User: My starting design is an 85-residue minibinder against 2-amino-4-hydroxy-6-hydroxymethyldihydropteridine diphosphokinase from Actinomycetes.

Target: MSRAVLSLGSNLGDRLGFLNSVITALRPVAVSSVYETKAWGVEDQPDFLNAVCVVDDPARDHWAWLRAGQELERAAGRVRERRWGPRTLDVDVVTVDDVRSDDPELLLPHPGTPERASVLIPWLEIEPDAVLPGHGPIADLLAALPDEGVHRRPDLQLG

Starting design: GISERDRRIDRPKLRMLYELIGGDPEARAALDEIERLLERGDIESYKRINRILFELKEAYPQFRQPIDALMAKAHANLQRLQAQQ

This is the structural model for those sequences.
Amino acid sequence: MSRAVLSLGSNLGDRLGFLNSVITALRPVAVSSVYETKAWGVEDQPDFLNAVCVVDDPARDHWAWLRAGQELERAAGRVRERRWGPRTLDVDVVTVDDVRSDDPELLLPHPGTPERASVLIPWLEIEPDAVLPGHGPIADLLAALPDEGVHRRPDLQLG
Amino acid sequence: GISERDRRIDRPKLRMLYELIGGDPEARAALDEIERLLERGDIESYKRINRILFELKEAYPQFRQPIDALMAKAHANLQRLQAQQ
């Protein structure tokens, strides 16, 4: 029985459609705007579309959220991927309530979060008072990061 | 230019990867190359570290979270170096 924050990303194919597939399947209680970020350190990759959503389902625990994301990723990946770089869909579990997990397959909170503006910016939009367990308010985490060139795409909408 | 501690990586997560995938000789070689690149610690070295980590994530998607943490730290270090000059 849990509430999860999920981070969504795509830089291959119908990027918005892949993000929307998560919205359709999981019916989140909150969904951020769509943001665009440059693929990190690689000049030839397409930019990522990123968003954050909040899901709440009394029938799901933290492993169930991981498995749901993995199923959606597999569905998005049924188109033959040939490449090592671009991703059709990433669904990352950022938090599940206050759960702490050291399992290498489901670290909670997601360990990259404190340093990723592509997660913090859309999350702050929909939960301005959110706290990352063990790290503090996400507003403070974002304020400590340099400008990473994350920009909102108001022309693209989820839902 | 900057000290080795400024080039730091998330050592617990790197050790975790050595334990989880270091039995595969190709993965071990990739992790060892990351260690050598950390000694250089320049902008190009961090770009290469991120490429290696991305390839490891493709090979070991079940461990993408510790790999993502390493990539986030490498990116933060790269940004710091770029801001200096």

How does it sit?

Expert: All structures and binding effects here are computed predictions, not measurements. The binder's fourth helix supplies most contacts. Arg64 forms salt bridges with target Glu73 and Asp92, while Gln65 nestles against target Leu106, Leu107, His110 and Pro111. Helix 1 rests on target Pro104, and helix 3 on target Trp84. Each design is compared with the incumbent, the best so far.

User: What do E19R, N50L and A76R do together?

Expert: They are predicted to be very harmful. Glu19 and Asn50 have no lasting contacts beforehand, and Ala76 only grazes target Glu115. The mutant cannot be placed reliably, leaving the cause unclear.

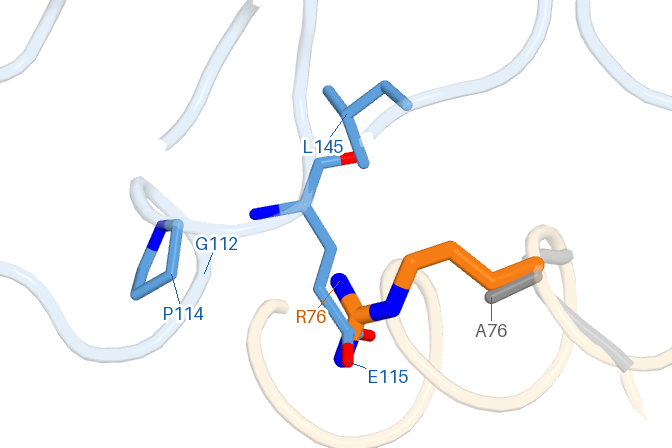
A76R overlaid on the incumbent's pose near target Glu115 and Leu145, with the old side chain gray, the new orange and target residues blue. The close-ups each come from a single predicted structure, whose polar contacts are dashed; the discussion ignores those that don't recur across predictions.

User: And N50L alone?

Expert: This too is predicted to be very harmful, with no dependable binding pose. It could account for the previous result, although contacts don't explain why this helix 3 asparagine matters.

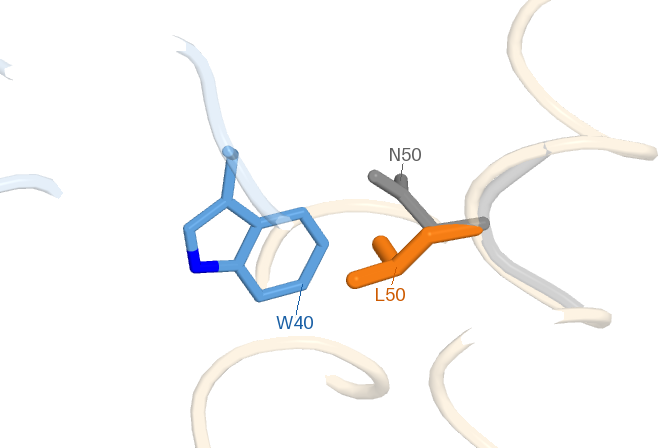
N50L overlaid on the incumbent's pose, near target Trp40.

User: What about A76G?

Expert: The prediction is harmless, with no real gain. Glycine brushes target Glu115 as alanine does. Elsewhere, Arg51 gains a salt bridge to target Asp44, but the starting design stays.

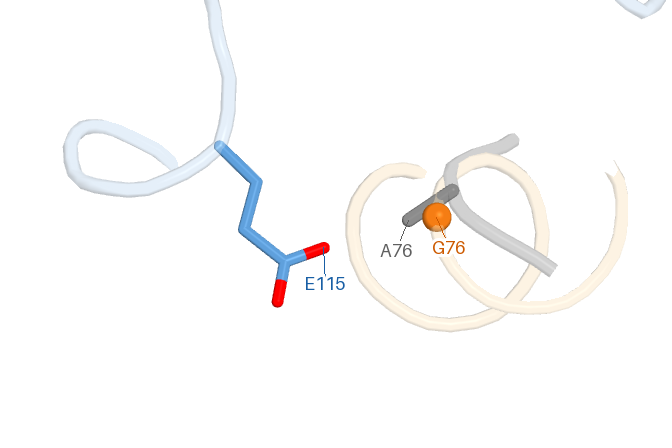
A76G beside target Glu115.

User: D68N with A74Y?

Expert: That pair is predicted to be very harmful. Asp68 originally hydrogen-bonds to target His110 and pairs with target Arg116, while Ala74 has no steady partner. Lost charge or added bulk might be responsible, but no trustworthy pose emerges.

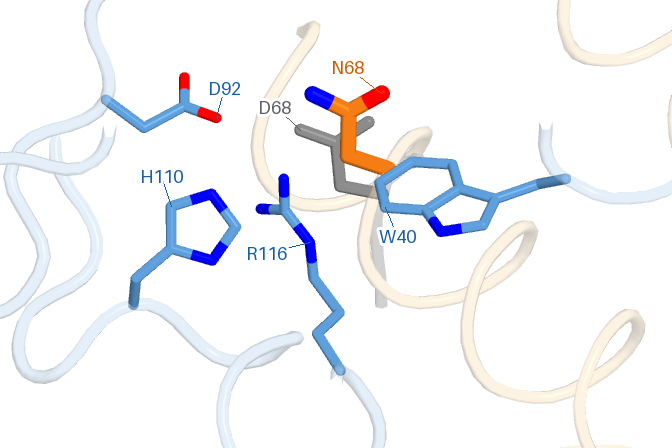
D68N among target Trp40, Asp92, His110 and Arg116.

User: How about L20I, F54W and D68E?

Expert: Together they are predicted to be neutral, and are not kept. Ile20 still touches target Pro104, and position 54 trades target Trp84 and Gly85 for Gln45. Glu68 keeps the bond to target His110 but loses target Arg116.

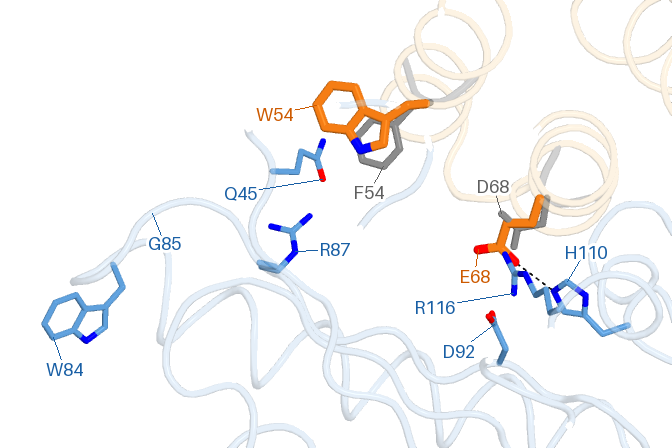
D68E and F54W with target Gln45, Trp84, His110 and Arg116.

User: What does Q62R do?

Expert: It is predicted to be helpful, making this design the incumbent. Gln62, in a loop, already lies against target Glu105, and arginine adds a salt bridge there. That charge pairing probably explains the gain, even though Asp68 loses its bridge to target Arg116.

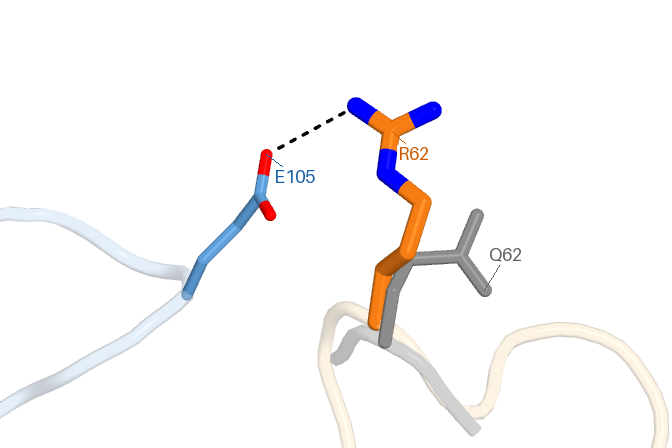
Q62R beside target Glu105.

User: L20F and E55Y on that background?

Expert: They are predicted to be harmless, without displacing the incumbent. Phe20 meets target Pro104 as leucine and isoleucine do, suggesting tolerance for various hydrophobic shapes. Tyr55 gives up glutamate's contact with target Trp84.

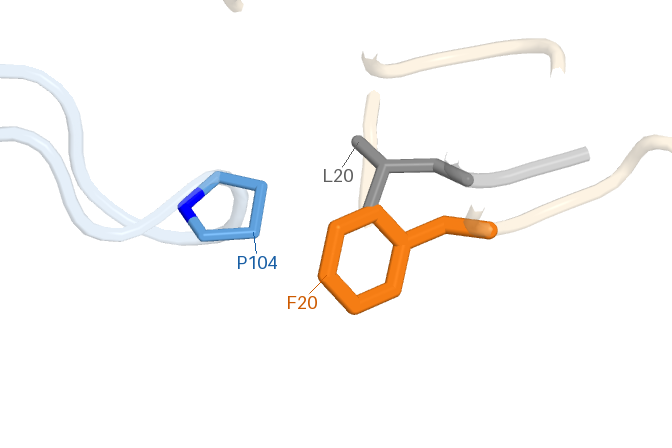
L20F beside target Pro104.

User: What about F54I, R64N and A72Q?

Expert: This combination is predicted to be harmful. Short, neutral Asn64 loses arginine's bridges to target Glu73 and Asp92 and its bond to the target Val91 backbone. That is a plausible cause, though not isolated, since Ile54 also loses target Arg87. Position 72 stays against target Arg116.

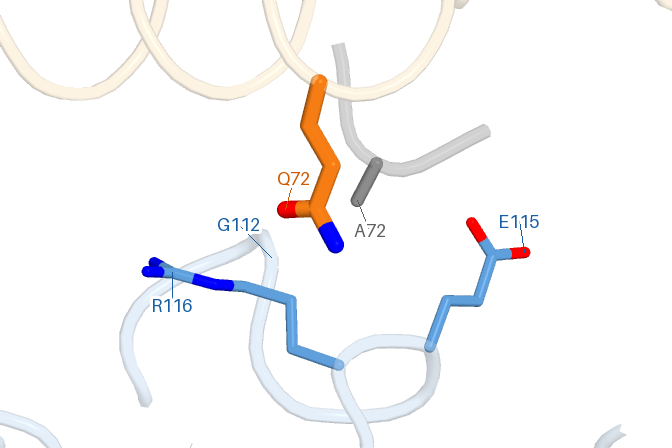
A72Q near target Gly112, Glu115 and Arg116.

User: And reversing a charge with D68K?

Expert: The reversal is predicted to be harmful. Lysine gains salt bridges to target Asp90 and Asp92, but loses target His110 and sits near the positive target Arg116. Gln65 also slips off target Pro111. Those costs apparently outweigh the new bridges.

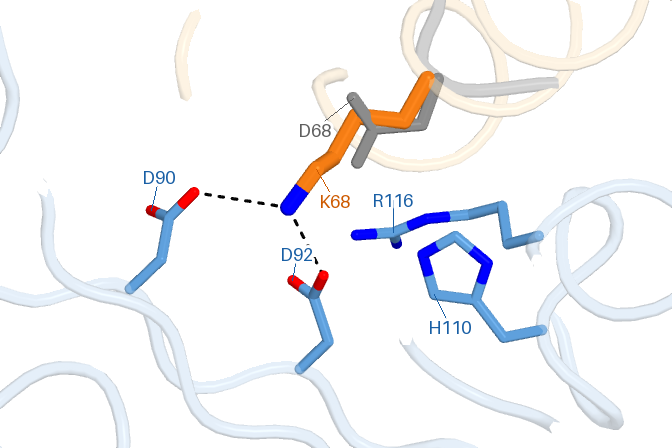
D68K among target Asp90, Asp92, His110 and Arg116.

User: E19R with Q65E?

Expert: A very harmful effect is predicted, and the pose becomes uncertain. In the incumbent, Glu19 has no steady partner, whereas Gln65 hydrogen-bonds to the target Leu107 backbone. Glutamate may suit that leucine-lined spot poorly, but this pair cannot separate the mutations.

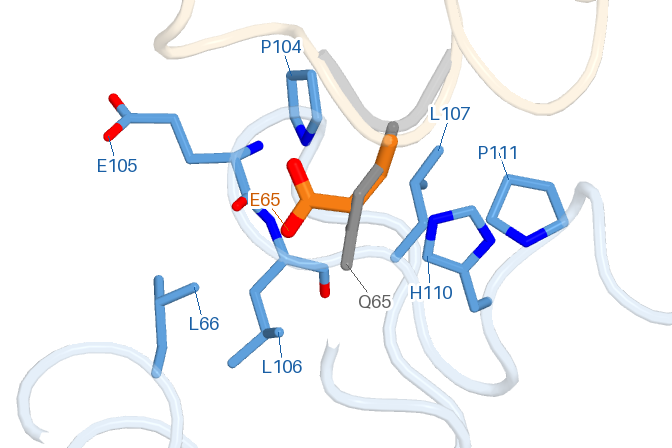
Q65E overlaid on the incumbent's pose, near target Leu106, Leu107, His110 and Pro111.

User: What happens with K57R, R62Q and A76R?

Expert: The set is predicted to be neutral, so the incumbent stands. Position 62 loses its bridge to target Glu105, while the previously unengaged positions 57 and 76 gain bridges to target Asp90 and Glu115, respectively. The gains may offset the loss.

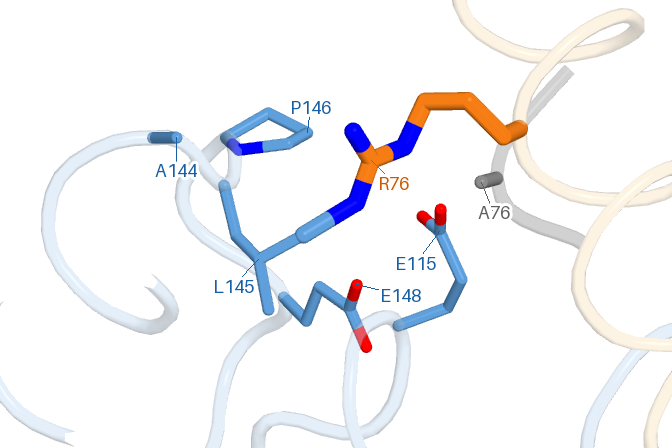
A76R near target Glu115 and Pro146.

User: K13Q, Y46A and K47Q?

Expert: These are predicted to be harmful. Gln13 loses lysine's packing against target Leu107 and Pro111, Met16 leaves target Pro104, and Phe54 leaves target Trp84. Positions 46 and 47 make little contact either way, so a looser helix 1 may contribute, though no mutation is isolated.

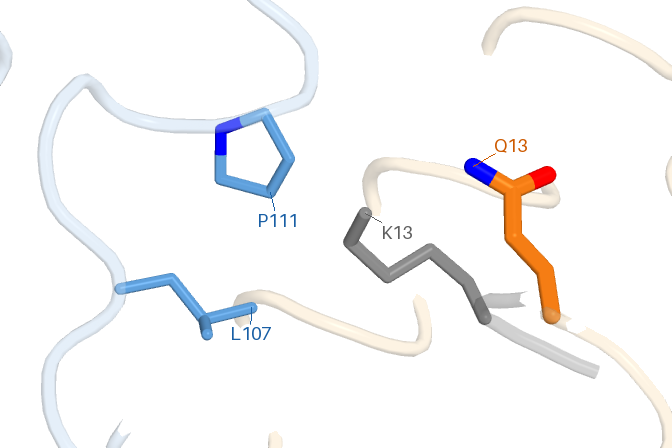
K13Q beside target Leu107 and Pro111.

User: How do P12A, M16R and R62Q fare?

Expert: The prediction is harmful. Arg16 swaps methionine's packing on target Pro104 for a bond to the target Asp102 backbone, Lys13 loses its packing, and the bridge to target Glu105 disappears. Position 12 stays off the interface. Reverting Arg62 could itself explain the decline.

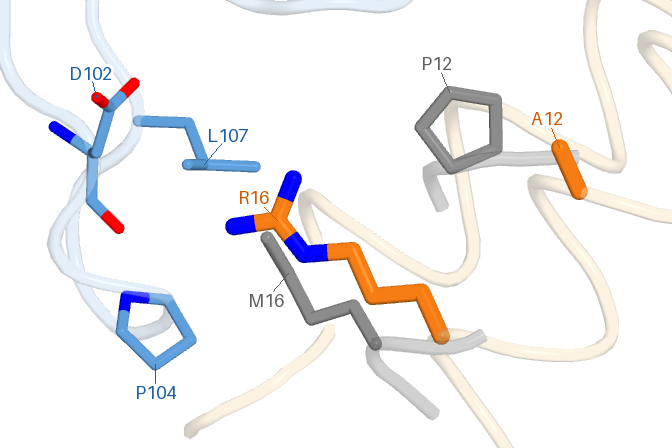
M16R and P12A with target Asp102, Pro104 and Leu107.

User: And R62Q with Q65E?

Expert: Together they are predicted to be very harmful, leaving no reliable pose. This is simply the starting design plus Q65E, which implicates glutamate. Unlike glutamine, its side chain cannot donate a hydrogen bond, and its charge is probably costly to bury.

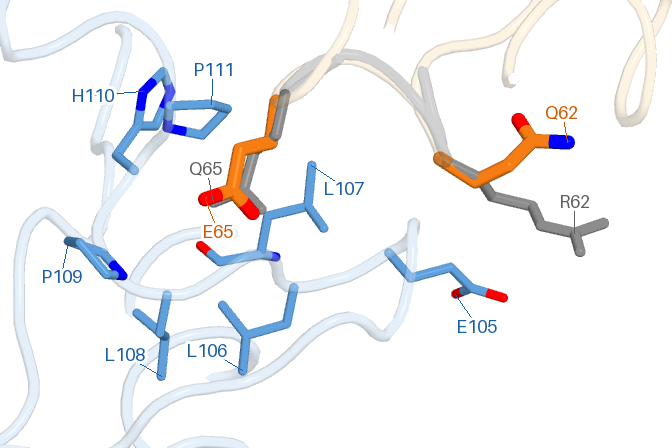
Q65E and R62Q overlaid on the incumbent's pose, near target Glu105, Leu107 and His110.

User: What about K57R, E58D and H75Y?

Expert: They are predicted to be helpful, and all join the incumbent. Arg57 reaches target Asp90, which lysine does not, while the shorter Asp58 drops a bridge to target Arg87. Tyr75 lies against target Trp40 and Gly41, without histidine's hydrogen bond. Phe54 shifts from target Trp84 to Trp40 and Gln45, and Asn50 bonds to the target Trp40 backbone. Closer packing around that tryptophan may help, but the credit belongs to the set.

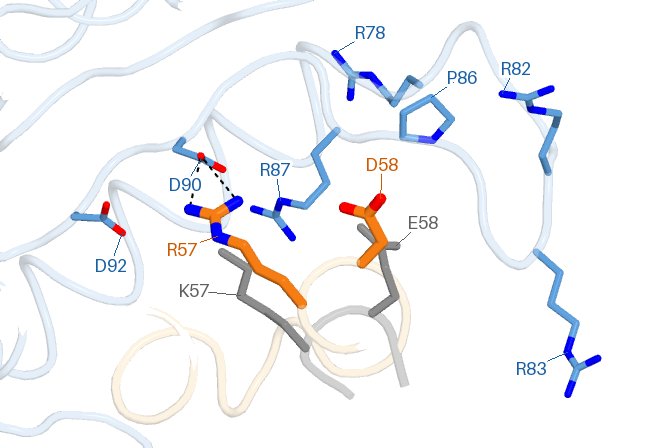
E58D and K57R near target Arg83, Arg87 and Asp90.

User: D58E and D68E from there?

Expert: Lengthening both acids is predicted to be harmless, but brings no advance and is not kept. Glu58 regains the bridge to target Arg87. Glu68 gains a hydrogen bond to target His110 but approaches target Asp90 as well as Asp92, so repulsion may cancel the benefit.

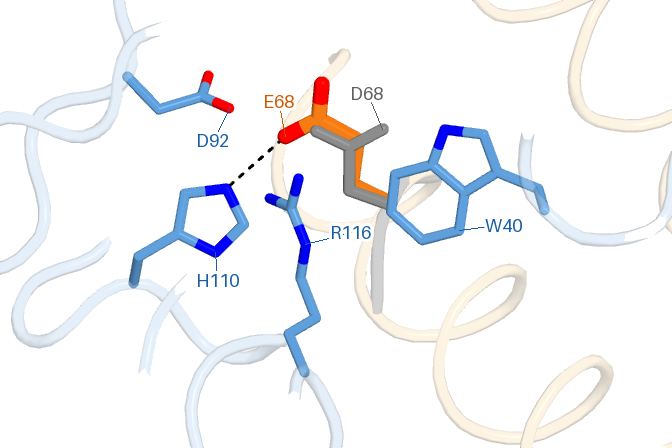
D68E among target Trp40, Asp92, His110 and Arg116.

User: K13R with M16F?

Expert: This pair is predicted to be helpful and is carried forward. Position 13 exchanges packing on target Pro111 for a bridge to target Glu115, replacing the one from Lys73. Position 16 moves from target Leu107 to Pro104, and aromatic rings often pack well against proline. Either mutation could drive the gain.

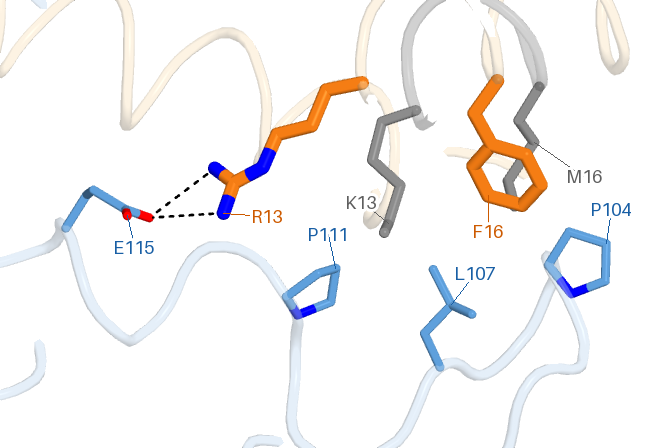
K13R and M16F with target Pro104, Leu107, Pro111 and Glu115.

User: What does Q65W do?

Expert: It is predicted to be harmful. Tryptophan reaches target Leu66, Asp92 and Val93, but loses target Pro111 and the bond to the target Leu107 backbone. Phe63 also leaves target Glu105. Extra bulk seems a poor substitute for glutamine's polar fit.

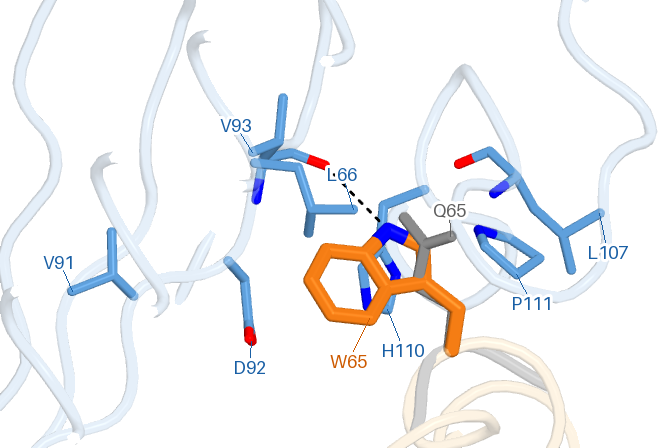
Q65W among target Leu66, Asp92, Val93, Leu107 and His110.

User: Which design is best overall?

Expert: The incumbent carrying K13R, M16F, K57R, E58D, Q62R and H75Y, which is predicted to be far better than the start.

Final design: GISERDRRIDRPRLRFLYELIGGDPEARAALDEIERLLERGDIESYKRINRILFELRDAYPRFRQPIDALMAKAYANLQRLQAQQ

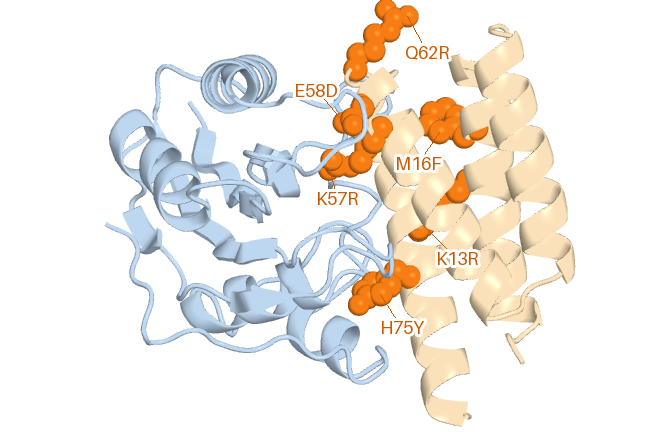
The final complex, with the target pale blue, the binder pale orange and mutated side chains as orange spheres.

User: What does this target want from a binder?

Expert: The predictions favor a helix 4 core with Gln65 bonding to the target Leu107 backbone and Arg64 reaching target Glu73, Asp90 and Asp92. Around it, they favor arginines at 13, 57 and 62, facing target Glu115, Asp90 and Glu105, though only Arg62 is tested alone. They also favor hydrophobic residues at 16 and 20 against target Pro104, and aromatics at 54 and 75 around target Trp40, with Asn50 retained.

They argue against glutamate or tryptophan at 65, leucine at 50, lysine at 68 and, less certainly, removing Arg64. New salt bridges or extra packing appear not to pay when they cost the central hydrogen bonds.